The target is a transposon protein from Caballeronia.

Target sequence: MTAGQMLLDGASVEAVAEQLHLSTQTVKRYRAIVSAGGLEALQKMGVGGRSSVLDQEALEWIASALKGPARAHGFESDAWTNARLRALIERRYGVRFSRVYIWQIATNLGLGHLLSKSRR

Starting minibinder sequence: SEEYVREMFADLRENYPELASLIERLRNIGFPEEELIQMYDYLMKNPSAEIVEKMKEMVRDMLAEQ

In silico complex, binder last:
Amino acid sequence: MTAGQMLLDGASVEAVAEQLHLSTQTVKRYRAIVSAGGLEALQKMGVGGRSSVLDQEALEWIASALKGPARAHGFESDAWTNARLRALIERRYGVRFSRVYIWQIATNLGLGHLLSKSRR
Amino acid sequence: SEEYVREMFADLRENYPELASLIERLRNIGFPEEELIQMYDYLMKNPSAEIVEKMKEMVRDMLAEQ
């Protein structure tokens, strides 16, 4: 079930965020969009809010991106961070996941070390 | 639920005291409880020393950004 459909069904912001692994700020924004223009307005954001589960093809693409430099994807340096991965996924798949879920994605791929460093 | 969160912290304090302290600090600065629950649920599905250490590192990074 998508975020838009859950919101139309009366689900709370917190329930949607928990079930779909989205930040509460993201869900509030989706709620405002759906309230103003229905599911159609939310769907115009690409696949945003359609599904929070990335398929195997998406996970493979993400892994490939992380193994290369972040600069290849328009960032100002080669390092990946939680914020950059979050932005990459939002740009490519239209879903703004929570920071914790971004961490889980990288960790499940075995690439978490690329996001959690604080080297100077 | 609030009862779930209390039981979550009791379990963390008993079994993972350093992580519990870090997660409690996130809660105290206003981090969303839904994300704290996500951390706990992930740990329960993936209970290893490696995951505990990686999660501590993530939480420390989040705290440092404040």

All structures and outcomes here are computed rather than measured, with each effect read from a comparison of predicted interfaces.

## Step 1: position 38

The first swap is Q to E at position 38, in the binder's helix 3. Q38 hydrogen-bonds to target S98 and has a backbone hydrogen bond with target Q104.

The swap is expected to enhance affinity, and this design becomes the running best. E38 keeps both bonds, adds one to target H21 and rests against target V100. Glutamate has the same reach as glutamine but ends in two oxygens sharing a negative charge, which probably suits it to accepting bonds from histidine and serine together.

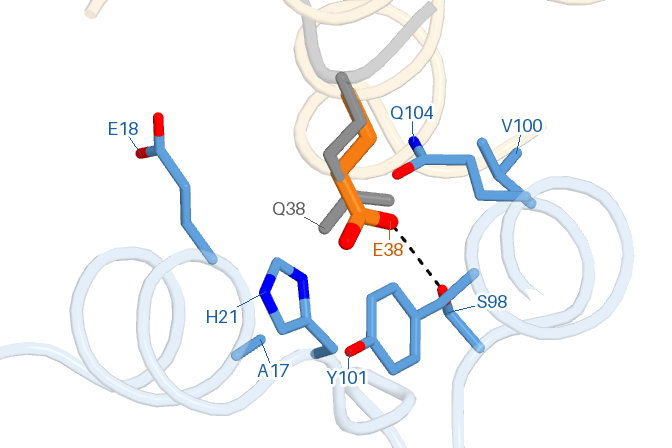
Q to E at position 38, with the old side chain gray, the new one orange and target residues, including H21, S98, V100 and Q104, blue. In every panel, a dashed line is a polar contact in that particular model; only those that persist from model to model count as bonds in the text.

## Step 2: positions 38 and 62

This step pairs E to M at position 38 with M to F at position 62, in helix 4. E38 bonds to target H21 and S98, while M62 lies against target R99.

The variant is predicted to bind far more weakly, and neither swap is kept. Its placement on the target is too uncertain to read contacts from. Methionine lacks the oxygens that E38 bonds through, a plausible cost, though this step cannot separate the two swaps.

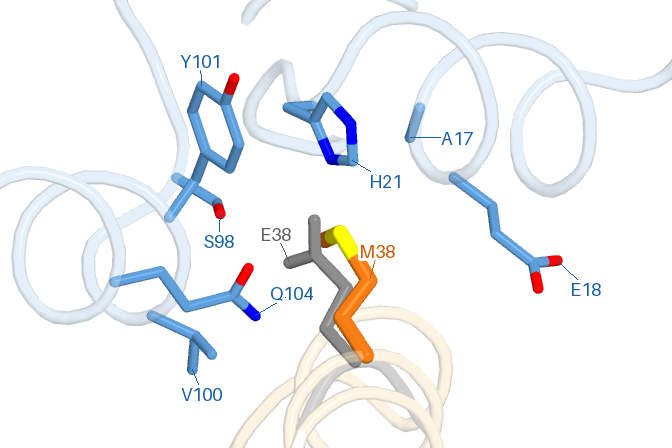
E to M at position 38, overlaid on the earlier design's pose near target H21, S98, V100 and Q104.

## Step 3: positions 34 and 38

Helix 3 takes E to I at position 34 and E to D at position 38. Binder E34 touches the like-charged target E14, and E38 spans target H21, S98 and V100.

Together the swaps are expected to reduce affinity, so the running best stands. I34 contacts target E14 and E18, and binder E35 gains a bond to the backbone of target V100, but D38 retains only the backbone bond with target Q104. Aspartate is one carbon shorter than glutamate, and the lost reach may outweigh any relief from repulsion at position 34.

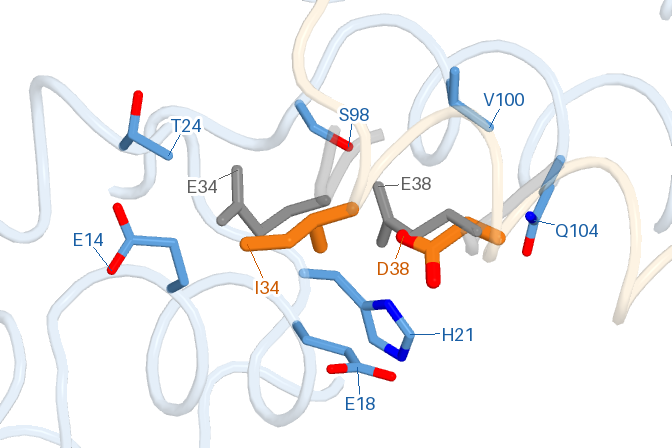
E to D at position 38 and E to I at position 34, with target E14, E18, H21, S98 and Q104.

## Step 4: positions 38 and 61

E to Q at position 38 restores the starting residue, alongside D to Y at position 61 in helix 4. E38 holds target H21 and S98, whereas D61 only grazes target K117.

Much weaker binding is predicted, with no reliable pose, and both swaps are dropped. Step 1 already favors glutamate over glutamine. The bulky tyrosine probably adds a cost of its own, since the starting design forms a defined interface with Q38.

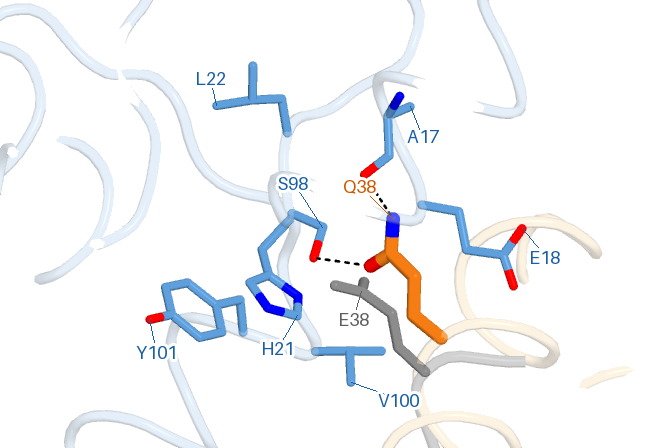
E to Q at position 38, near target H21, S98, V100 and Y101.

## Step 5: position 64

The single swap is A to E at position 64, in helix 4, where alanine has no consistent contact with the target.

Predicted affinity is essentially unchanged, and the running best keeps A64. E64 finds no steady partner either, although binder E65 gains a hydrogen bond to target S118. The position seems peripheral enough to tolerate a larger, charged side chain.

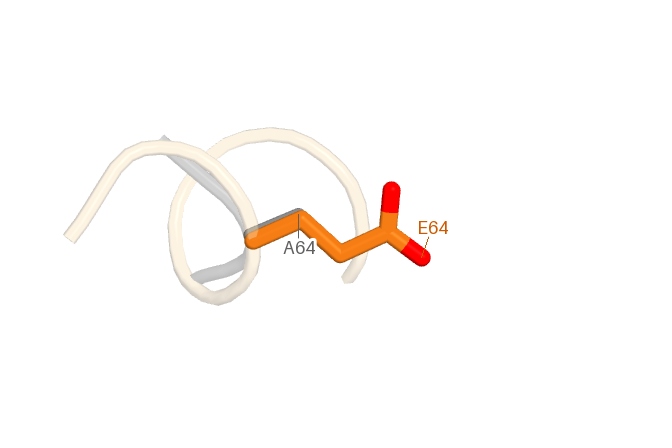
A to E at position 64, with no target residue near enough to be drawn.

## Step 6: positions 32 and 51

Here P to I at position 32, in a loop, accompanies I to T at position 51, in helix 4. P32 lightly brushes target R99, and I51 does the same with target T107.

The design is predicted to bind more weakly and is set aside. Neither new residue keeps a steady target contact. Binder E35 loses its packing against target S98, while binder E65 picks up target K117. Removing a rigid proline or a hydrophobic isoleucine may shift the binder's own structure, but the contacts do not settle the cause.

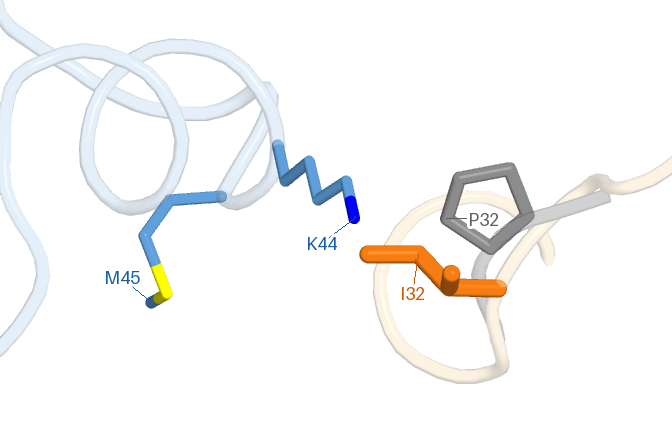
P to I at position 32, with the old binder overlaid on the new pose and target K44 and M45 drawn.

## Step 7: positions 42 and 54

The swaps are Y to I at position 42, in helix 3, and K to F at position 54, in helix 4. Y42 lies across target W103, Q104, T107 and N108 and hydrogen-bonds to the last of these. K54 just reaches target W103.

The pair is expected to reduce affinity sharply and is not carried forward. No dependable pose emerges. A short, branched isoleucine probably cannot cover the tyrosine's patch and has no hydroxyl to bond with, though F54 may also contribute.

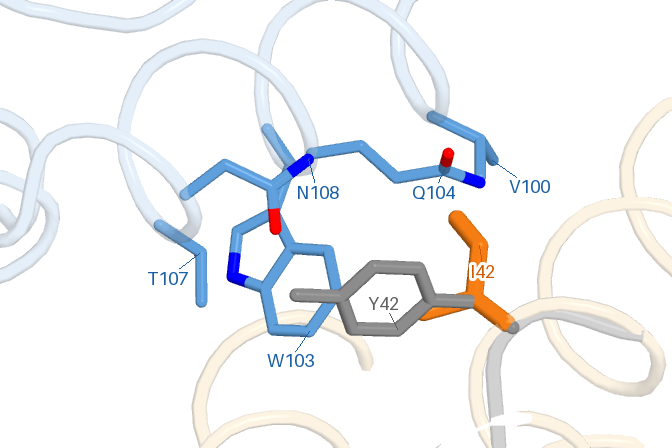
Y to I at position 42, placed on the earlier design's pose beside target W103, Q104, T107 and N108.

## Step 8: positions 62 and 66

M to F at position 62 returns, now with Q to S at position 66, the binder's last residue. M62 rests on target R99, which Q66 only skims.

This design is predicted to bind more tightly and becomes the running best, carrying E38, F62 and S66. F62 still lies against target R99, S66 has no steady contact, and binder E35 gains a bond to the backbone of target V100. An aromatic ring can pair well with arginine's flat, positive end, but either swap could account for the gain.

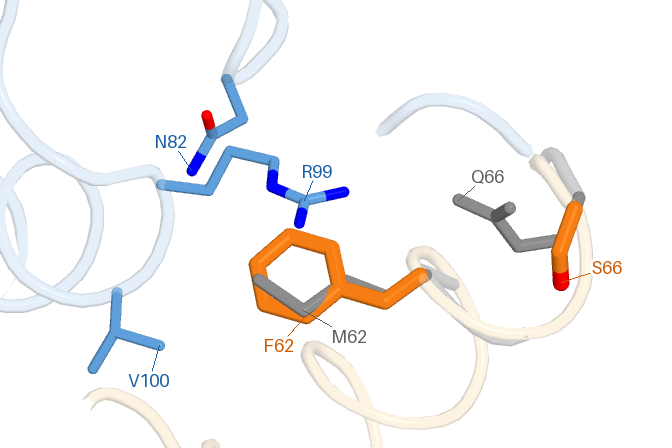
M to F at position 62 and Q to S at position 66, with target N82, R99 and V100.

## Step 9: positions 38 and 57

E to D at position 38 is combined with E to S at position 57, in helix 4. E38 bonds to target H21 and S98, and E57 forms a salt bridge with target R120 in the running best.

A large drop in affinity is expected, so both glutamates stay. The variant cannot be placed with confidence. Aspartate probably falls short as in step 3, and uncharged serine cannot form a salt bridge, so both helices may lose an anchor.

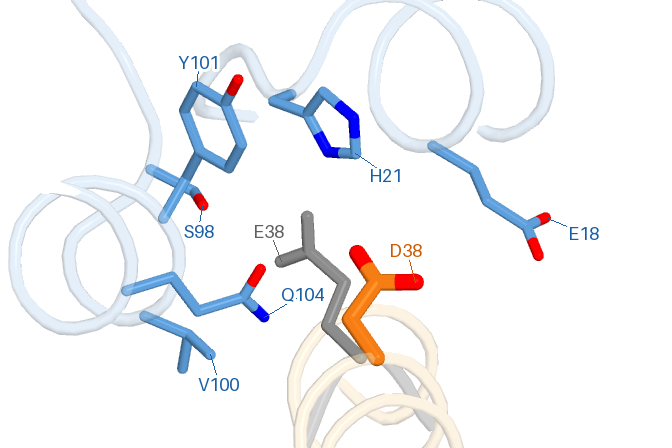
E to D at position 38, superimposed on the earlier design's pose with target H21, S98, V100 and Q104.

## Step 10: positions 42 and 61

This step makes Y to F at position 42 and D to E at position 61. Y42 covers target W103, Q104 and T107 and bonds to target N108. D61 sits at the fringe of target S116 and K117.

The variant is predicted to bind far more weakly and is discarded. F42 keeps the tyrosine's packing partners but loses the bond to target N108, while E61 only brushes target L115 and S116. The missing hydroxyl is the likeliest explanation, although that swap is not tested alone.

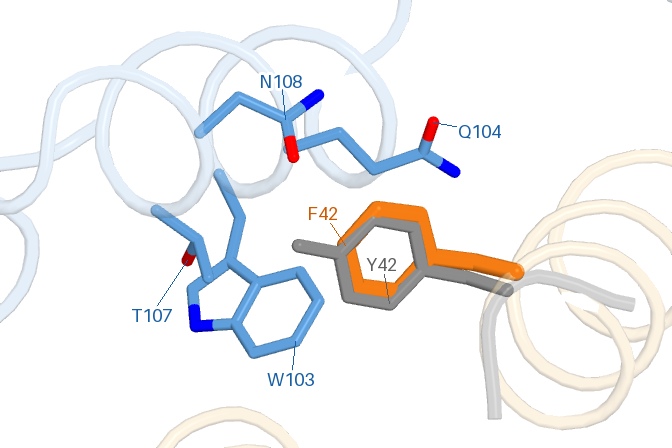
Y to F at position 42, against target W103, Q104, T107 and N108.

## Step 11: positions 42 and 54

Next come Y to N at position 42 and K to I at position 54. Y42 occupies the patch between target W103 and N108, and K54 has only a glancing contact with target W103.

These swaps are expected to reduce affinity greatly, leaving the running best in place. The pose is uncertain. Asparagine can form hydrogen bonds but lacks the ring's surface and length, so polarity alone may not be enough here. The share due to I54 is unknown.

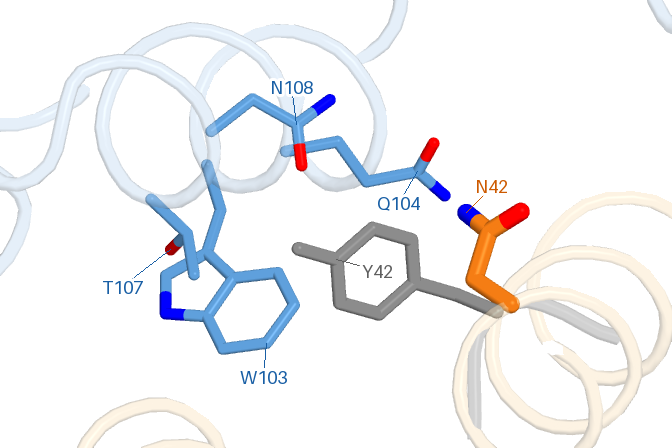
Y to N at position 42, overlaid on the earlier design's pose with target W103, Q104, T107 and N108.

## Step 12: positions 35 and 62

E to N at position 35, in helix 3, comes with F to Y at position 62. E35 touches target S98 and V100, bonds to the backbone of target R99 and V100, and forms a salt bridge with that arginine. F62 lies against the same arginine.

The prediction is for much weaker binding, without a trustworthy pose, and neither swap is retained. Shorter, neutral asparagine would give up the salt bridge and perhaps the backbone bonds. The added hydroxyl at position 62 could also disturb this site.

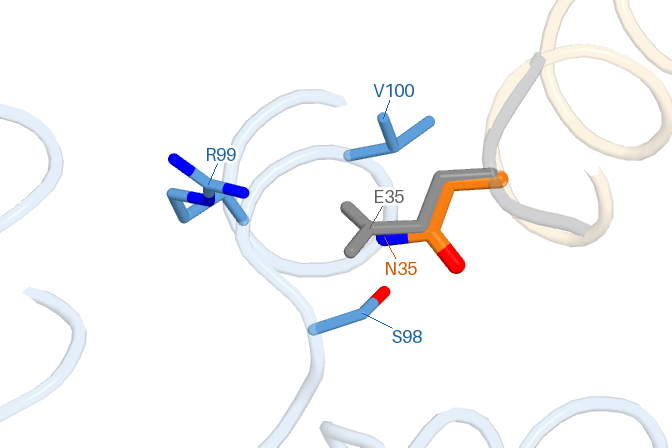
E to N at position 35, set on the earlier design's pose beside target S98, R99 and V100.

## Step 13: position 57

The only swap is E to N at position 57, replacing the salt-bridge partner of target R120.

On its own it is expected to reduce affinity steeply, so E57 stays. The binder no longer has a well-defined placement. This suggests that glutamate's charge, its length or both help hold helix 4 against the target's basic C-terminal end.

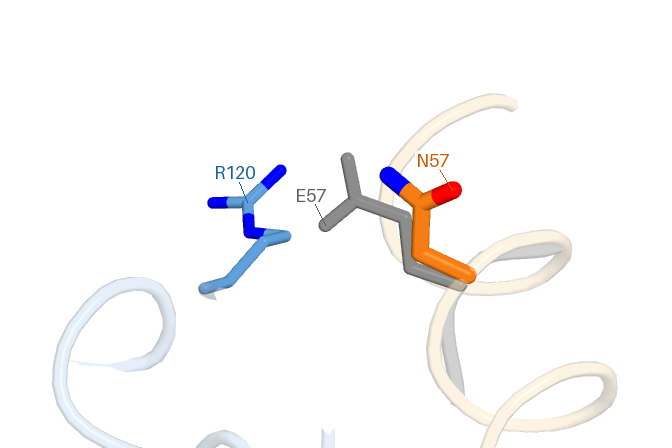
E to N at position 57, overlaid on the earlier design's pose next to target R120.

## Step 14: positions 55 and 57

Helix 4 takes M to W at position 55 and E to D at position 57. M55 nestles against target W103, and E57 pairs with target R120.

The design is predicted to bind far more weakly and is not kept. Its contacts cannot be read reliably. Aspartate preserves the charge but may lack the reach, and tryptophan may crowd a space that flexible methionine fits. Either could explain the loss.

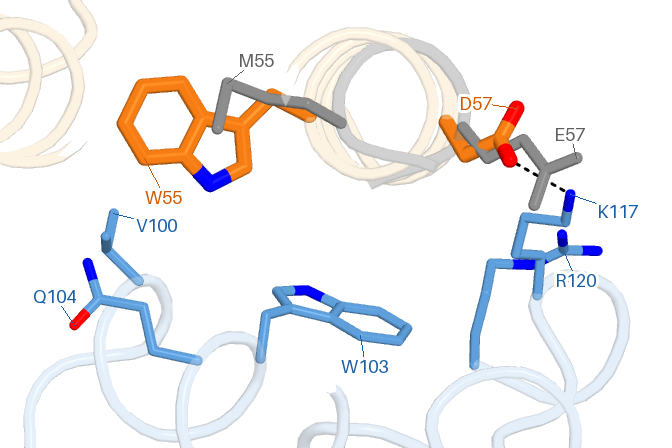
M to W at position 55 and E to D at position 57, with target V100, W103, Q104, K117 and R120.

## Step 15: position 38

E to M at position 38 is now made alone. E38 bonds to target H21 and S98, touches target V100 and has a backbone bond with target Q104.

Affinity is expected to fall sharply, and the running best keeps E38. M38 leans on target H21 and Y101 but makes none of those bonds, and binder Y42 loses contact with target T107. Hydrophobic packing seems a poor substitute for hydrogen bonding at this polar site, which could also account for step 2.

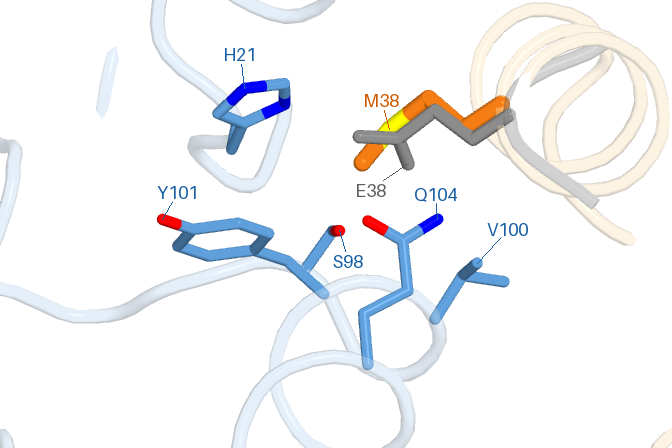
E to M at position 38, among target H21, S98, V100, Y101 and Q104.

## Step 16: positions 54 and 64

K to M at position 54 is paired with A to E at position 64. K54 grazes target W103, and A64 has no steady partner.

The pair is expected to enhance affinity, and both swaps join the running best. M54 settles against target T107 and G112, while E64 just reaches target K117. Binder E57 gains a hydrogen bond to target S116, plus packing and a salt bridge with target R119. Since E64 makes little difference in step 5, albeit in an earlier design, M54 is the likelier contributor. It offers a flexible nonpolar chain and removes a positive charge near a basic stretch of the target.

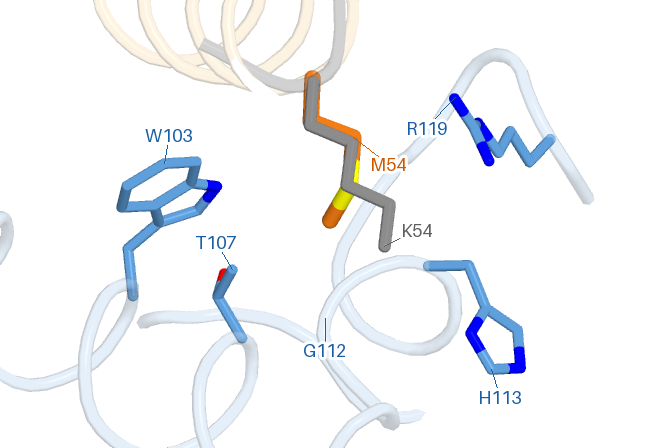
K to M at position 54, with target W103, T107, G112, H113 and R119.

## What the predictions favor

The best design overall comes from step 16. It carries E38, M54, F62, E64 and S66, and is predicted to bind far more tightly than the start, in a confidently modelled pose.

Final sequence: SEEYVREMFADLRENYPELASLIERLRNIGFPEEELIEMYDYLMKNPSAEIVEMMKEMVRDFLEES

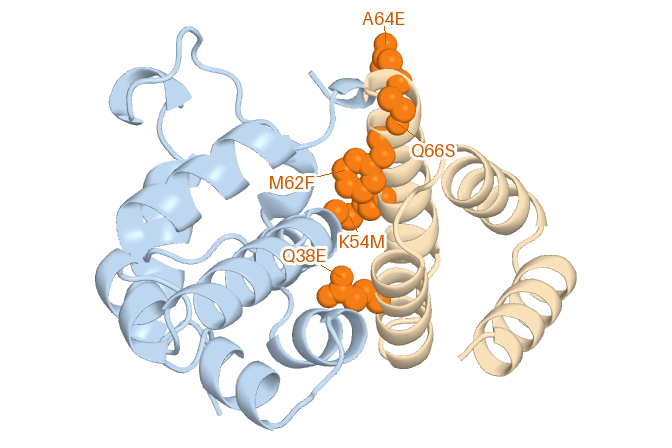
The whole final complex, with the target pale blue, the binder pale orange and side chains that differ from the start as orange spheres.

On binder helix 3, the clearest preference is for glutamate at position 38, with the length and charge to bond to target H21 and S98. Paired swaps also point to glutamate at 35, for target R99 and the adjoining backbone, and tyrosine at 42, whose ring meets target W103 and whose hydroxyl can bond to target N108. Binder F31 and M39 give target V100 nonpolar cover, though neither is varied.

On helix 4, the predictions favor glutamate at 57, facing the target's terminal arginines. Methionines at 54, 55 and 58 cover the patch around target W103 and T107, and phenylalanine at 62 meets target R99 and N82. Support for positions 54, 55 and 62 comes only from paired swaps, and 58 is untested.

The predictions argue against shortening or neutralizing the glutamates at 38 and 57, and probably at 35, and against giving up either the ring or the hydroxyl at 42. Even conservative swaps, such as E to D or Y to F, appear at these anchors only in designs predicted to bind more weakly.